A minibinder against dihydroneopterin aldolase

The target is a bacterial dihydroneopterin aldolase: MFYSKKTINFVMPEVKISVRGISVWAFHGLEKNEARLGSQFSIGFDAFYDEPSNPLKDTLKGRPDYARICNRIVELFKKQRYRLMEPLGAFIADTLLKEFPILTGVKIYIRKLKPALSLPVEYSEIEVTRIR

The starting binder, which is the first baseline: ISEEEIKIVRKFGQATGIADTPAELRKRIATLEEALAKLKAEFPSSNFIANVEQFIAYYKRKLAQ

Computed backbone of the complex, before any changes:
Amino acid sequence: MFYSKKTINFVMPEVKISVRGISVWAFHGLEKNEARLGSQFSIGFDAFYDEPSNPLKDTLKGRPDYARICNRIVELFKKQRYRLMEPLGAFIADTLLKEFPILTGVKIYIRKLKPALSLPVEYSEIEVTRIR
Amino acid sequence: ISEEEIKIVRKFGQATGIADTPAELRKRIATLEEALAKLKAEFPSSNFIANVEQFIAYYKRKLAQ
Repeated sequence: MFYSKKTINFVMPEVKISVRGISVWAFHGLEKNEARLGSQFSIGFDAFYDEPSNPLKDTLKGRPDYARICNRIVELFKKQRYRLMEPLGAFIADTLLKEFPILTGVKIYIRKLKPALSLPVEYSEIEVTRIR
Repeated sequence: ISEEEIKIVRKFGQATGIADTPAELRKRIATLEEALAKLKAEFPSSNFIANVEQFIAYYKRKLAQ
């Protein structure tokens, strides 16, 4: 175990669960045609939590339900239109930490495919991290 | 792009989202297939046909799981 931790700091084991490639059509963006027609987005997240004290027990108890996190991300992503992806990502990350107290941190990835730029770009992407 | 095409594309985009149950998945697929049929009939050169097809395929794969 860790153990020995009388006079020293100890570190709880961290678990990361990740999802990538949540496809959503949405109307975020600065450009007029992005607001009118929308764009394809690919959303992802990393969610961090402390490993349960009985880590080999095959149960959801003490672990986040990532399917609920996926659904909540899509709801928040489509709740209202944003001009910029950064405040959208921040809103989602902050809300997830409030609603899923088991999480010690979260990172949100928002990728906009074929953004409205003057150059041929396959995607633009932001990442927003929040630590409890 | 005509206003009629924009209406169809917006309906498609608004219809994407969470679908947790088979009934929800079937409803989304039906809405997207309606939009696709309209695009193919009225705007066969639309750049959005491929996007609608991609989302239909995604929801159908989820329904099959």

The structures and changes in binding described here are all predicted, not measured.

At first pass, F12->Y + I18->L is predicted to hurt binding badly. In the baseline, F12 in the binder's first helix lies against target W25, and loop residue I18 rests on target N71 and V74. The mutant has no reliable pose, so the added hydroxyl and the shifted branch point cannot be judged separately.

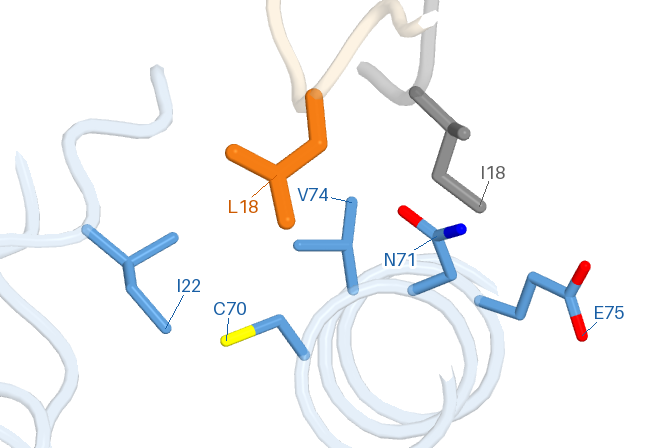
Binder edit I18->L near target N71 and V74, with the old side chain gray, the new one orange and target residues blue. Throughout, dashed lines are the polar contacts of just the one model drawn; the text follows the consensus of the predictions, so the two can differ.

The T16->D + F55->I change greatly weakens predicted binding. Binder loop residue T16 touches target W25 and hydrogen-bonds to its backbone and to target K78, while F55, in the third helix, covers target S23, V24, W25 and Q40. The mutant cannot be placed with confidence. Burying a charge or losing the broad ring could each be costly.

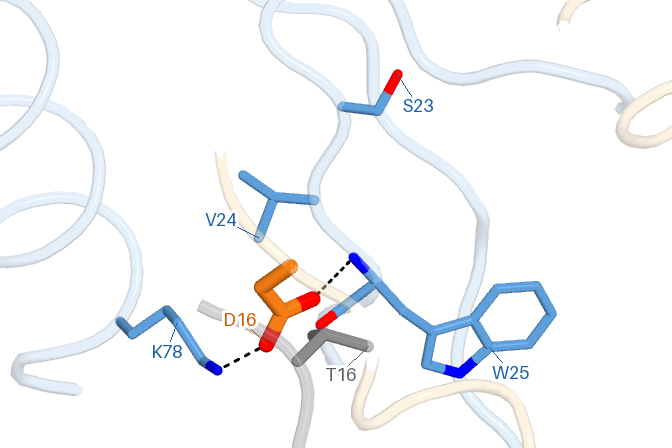
Binder edit T16->D near target S23, V24, W25 and K78.

Next comes G13->S, which is expected to hurt binding. Binder G13, in the first helix, hydrogen-bonds through its backbone to target K78. The mutant's pose is uncertain, but a plausible reading is that the helix approaches too closely here to leave room for a side chain.

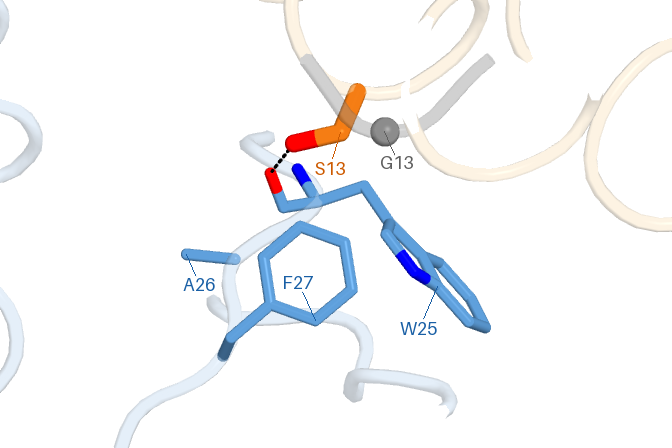
Binder edit G13->S near target W25, A26 and F27.

Consider N51->V. Relative to the baseline, predicted affinity is lowered. N51, in the binder's third helix, leans on target W25, and no dependable pose emerges with valine. Its branched, nonpolar shape may fit less well beside the indole, and valine is also a modest helix former.

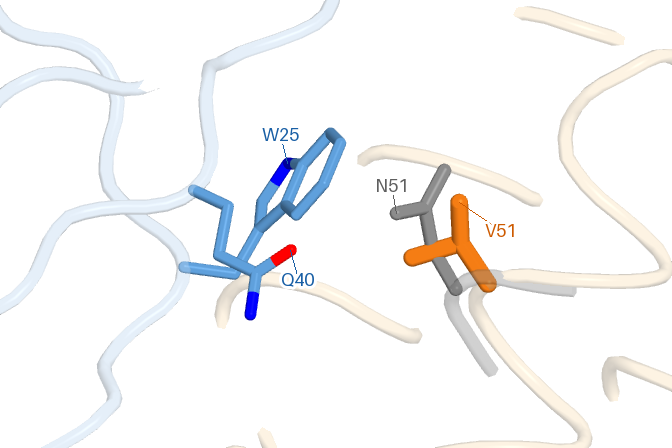
Binder edit N51->V near target W25 and Q40.

Versus the baseline, R10->H is predicted to bind worse. From the binder's first helix, R10 lies against target F27 and R36 and hydrogen-bonds to the backbone of A35 and R36. Histidine keeps F27 and the bond to R36, but apparently lacks the reach for the rest. Binder E3 also loses its salt bridge to R36, and I6 and V9 leave target L37. New contacts from binder Q14, T16 and I18 do not seem to compensate.

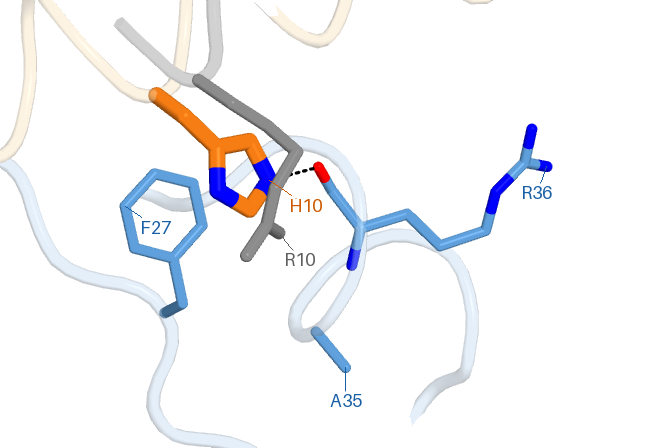
Binder edit R10->H near target F27, A35 and R36.

On a quick look, T16->E + F55->Y seems to hurt predicted binding severely. The mutant finds no convincing pose. Glutamate lengthens and charges the binder's compact link to target W25 and K78, while tyrosine adds a hydroxyl to the ring covering S23, V24, W25 and Q40. Either could be responsible.

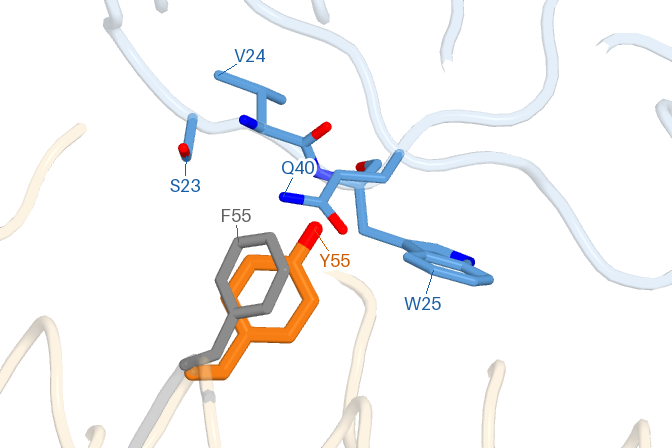
Binder edit F55->Y near target S23, V24, W25 and Q40, with the mutant laid onto the baseline pose.

The Q14->W + D20->N change is about neutral for predicted binding, and the baseline stays. Tryptophan in the binder's first helix rests on target F27, as glutamine does. In the binder's loop, the hydrogen bond from D20 to target N71 fades to a glancing contact. The edits may each matter little, or they may cancel.

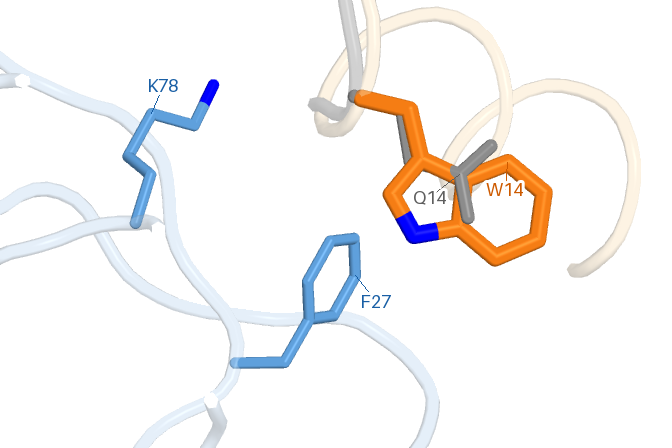
Binder edit Q14->W near target F27 and K78.

Turn to D20->M + F55->L, which is expected to harm binding greatly. Methionine cannot match binder D20 as a hydrogen-bonding partner for target N71, and leucine offers the target's strand residues less flat surface than F55. With no trustworthy pose, the cause stays open. Every replacement of F55 fares badly, but always alongside another edit.

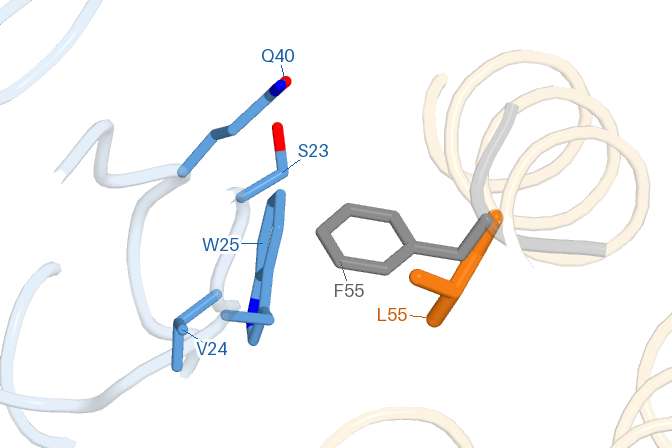
Binder edit F55->L near target S23, V24, W25 and Q40, with the mutant laid onto the baseline pose.

Consider R10->M + F48->L, for which computed affinity falls. The binder adopts a different pose. Methionine touches target F27 and K78 but cannot supply arginine's bonds to the A35 and R36 backbone. F48, in the binder's third helix, spans target W25 and L37, whereas leucine reaches only L37. Both losses may contribute.

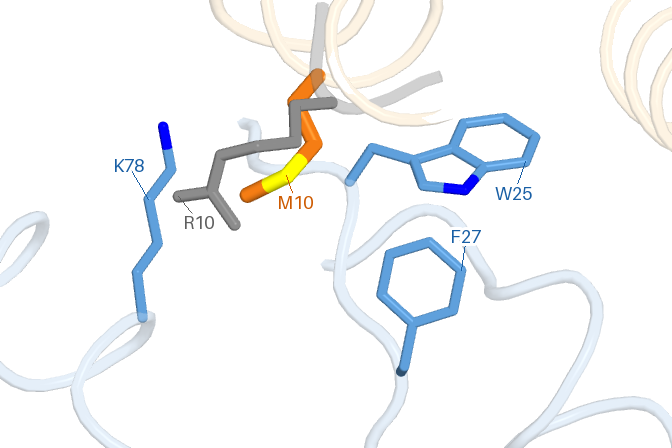
Binder edit R10->M near target W25, F27 and K78, with the baseline binder laid onto the new pose.

Against the baseline, Q14->M + N51->Q binds worse in the prediction. Binder residue 14 still meets target F27, and residue 51 still meets target W25, so the contacts do not explain the decline.

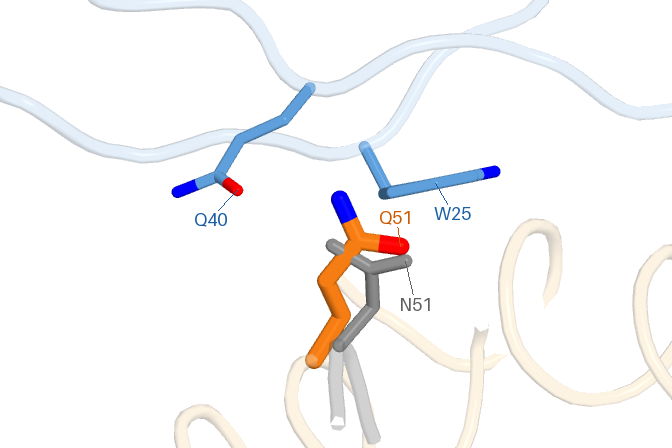
Binder edit N51->Q near target W25 and Q40.

A first look at V9->A suggests a large loss of predicted binding. V9, in the binder's first helix, sits against target L37, and the alanine mutant has no reliable pose. Removing two methyl groups probably leaves a gap in the nonpolar cluster that binder I1, I6 and F48 help form around that leucine.

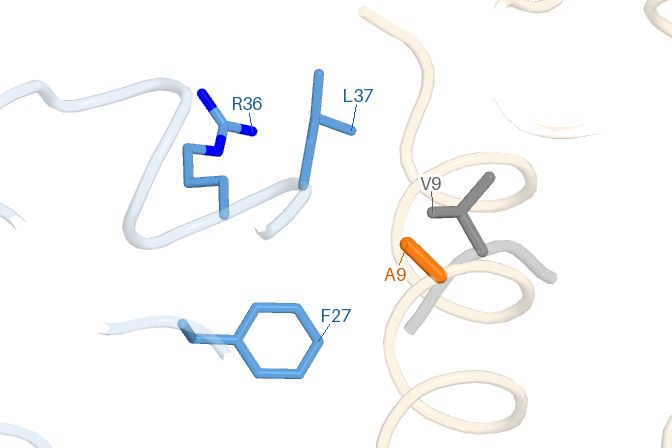
Binder edit V9->A near target F27, R36 and L37.

The F48->G change sharply reduces predicted binding. It removes the binder ring that bridges target W25 and L37, and the mutant's placement is uncertain. Besides giving up nonpolar surface, glycine may loosen the binder's third helix.

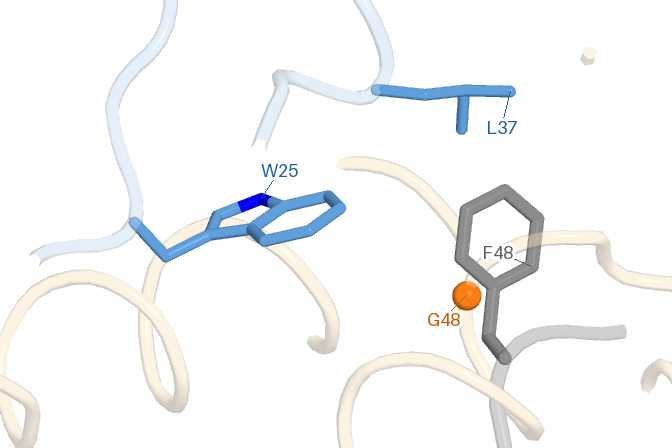
Binder edit F48->G near target W25 and L37.

Next comes Q14->N, which is expected to help binding. Binder Q14 lies against target F27; the shorter asparagine gives up that contact, and its backbone hydrogen-bonds to target K78. Since tryptophan and methionine keep the F27 contact without a gain in their paired mutants, backbone placement may matter more here than side-chain bulk. This mutant becomes the baseline.

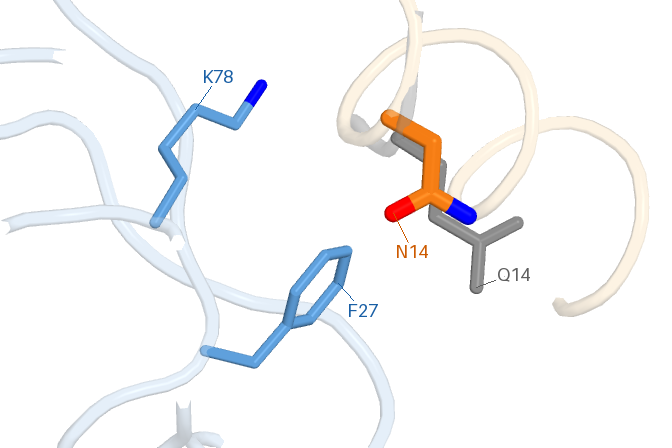
Binder edit Q14->N near target F27 and K78.

Consider I6->V + D20->N. Relative to the new baseline, predicted affinity is raised. Valine in the binder's first helix keeps the contact with target L37, and N20 holds the hydrogen bond to target N71. Binder G13 loses its backbone bond to target K78, and T16 its side-chain bond to the same lysine. The contacts offer no clear reason for the gain, and neither edit is tested alone. Both are carried forward.

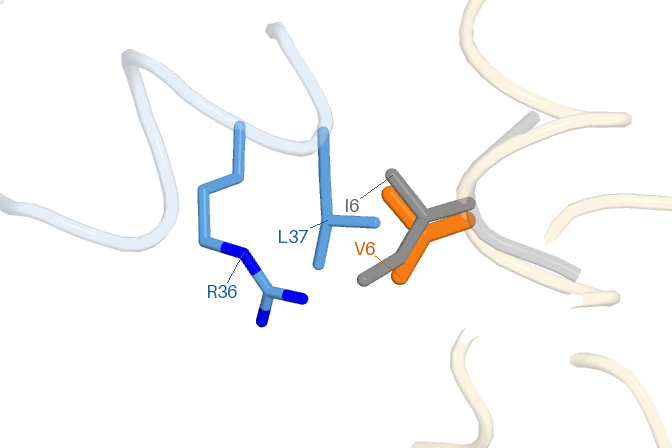
Binder edit I6->V near target R36 and L37.

Versus the baseline, R10->L is predicted to bind far worse. Leucine still touches target F27, but the binder's hydrogen bonds to the backbone of A35 and R36 are gone. With the histidine and methionine mutants, this suggests that position 10 needs a long hydrogen-bond donor as well as nonpolar contact.

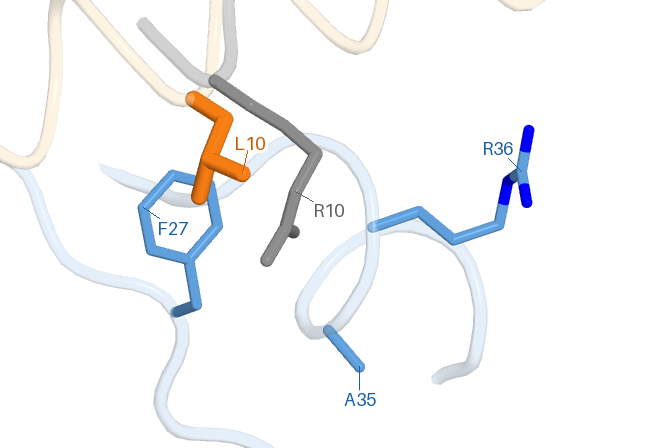
Binder edit R10->L near target F27, A35 and R36.

At first pass, Y58->M seems to help predicted binding. Y58, in the binder's third helix, has no consistent contact with the target, whereas methionine settles against target S23. Its flexible chain probably reaches a surface that the rigid ring misses, extending the patch covered by binder F55. The edit joins the baseline.

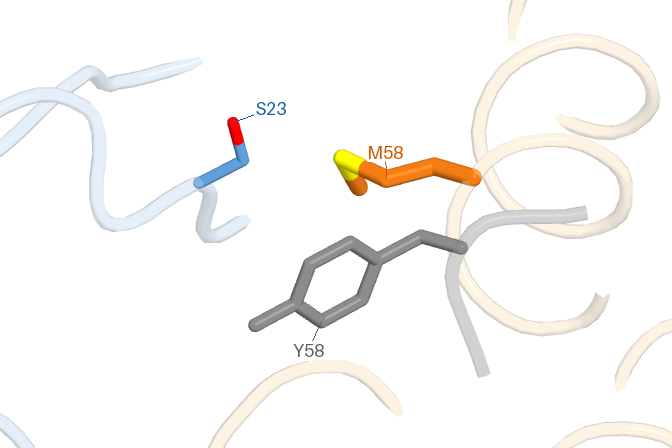
Binder edit Y58->M near target S23.

The F12->L change leaves predicted binding about the same and is not kept. Leucine takes over the contact with target W25, so an aromatic ring seems dispensable here. Nearby, binder V9 gains contact with W25 as T16 stops resting on it, the backbone bond to target K78 passes from N14 to G13, and N51 hydrogen-bonds to target Q40. These exchanges appear to balance.

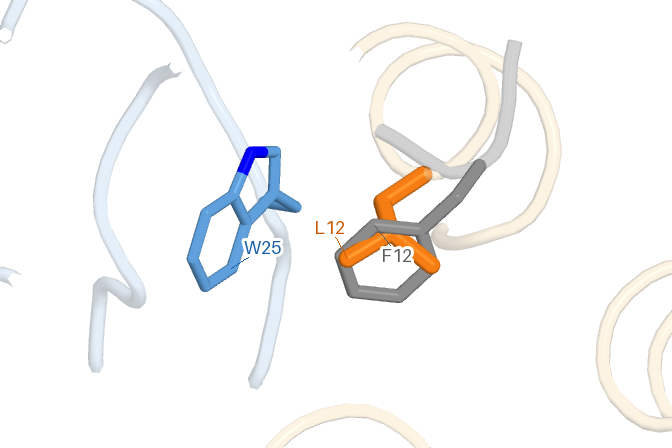
Binder edit F12->L near target W25.

Turn to F48->L + Q54->L, which is expected to hurt binding. Here binder L48 reaches both target W25 and L37, and residue 54, also in the third helix, only grazes target Q40 before and after. Binder I1, V9 and I18 gain contacts, but V6 leaves L37 and R10 loses its bond to the target's R36 backbone. A smaller residue at 48 may unsettle the neighboring helix, though Q54->L could contribute.

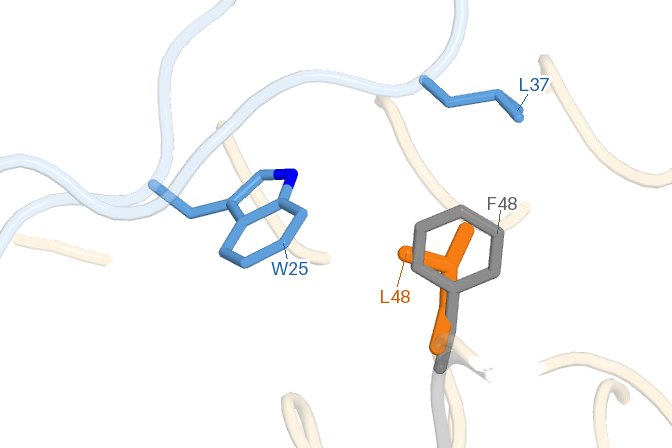
Binder edit F48->L near target W25 and L37.

Consider N47->D. Predicted affinity is neither clearly raised nor lowered, and the baseline stands. This binder loop position makes no lasting target contact with either residue, so the added charge presumably faces solvent.

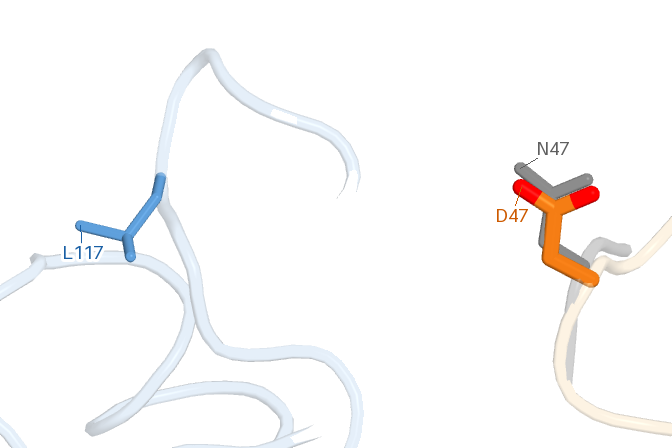
Binder edit N47->D, with target L117 drawn.

The best design carries I6->V + Q14->N + D20->N + Y58->M. It has a confidently modelled interface and is predicted to bind far better than the starting binder.

Its sequence is: ISEEEVKIVRKFGNATGIANTPAELRKRIATLEEALAKLKAEFPSSNFIANVEQFIAMYKRKLAQ

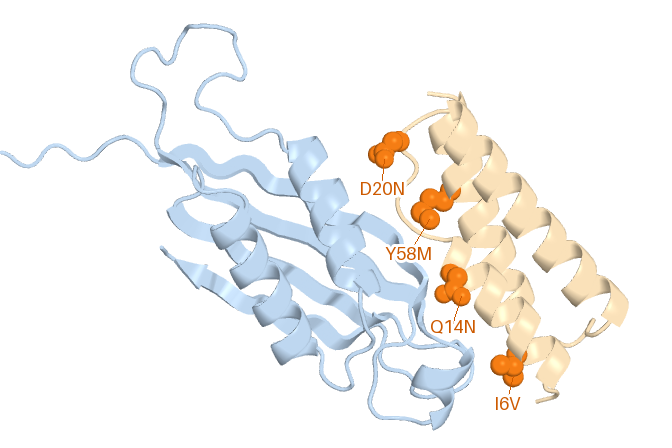
The final complex, with the target pale blue, the binder pale orange and the side chains that differ from the start as orange spheres.

The predictions favor a binder that encloses target W25 and L37 in nonpolar side chains. Valine at binder position 9 and phenylalanine at 48 appear central, while position 12 accepts phenylalanine or leucine and position 6 can be valine. Methionine at 58 extends the surface to target S23. T16, I18 and F55 are best left in place, although the evidence for them comes only from paired edits.

Among polar contacts, the predictions favor arginine at binder position 10, reaching the backbone of target A35 and R36, with E3 forming a salt bridge to R36. They also favor asparagine at 14 near target K78, at 51 beside W25 and, less certainly, at 20 opposite N71. The edits to avoid are those that shrink binder residues 9 or 48, replace the arginine at 10, add a side chain at G13 or, more tentatively, put an acidic residue at 16.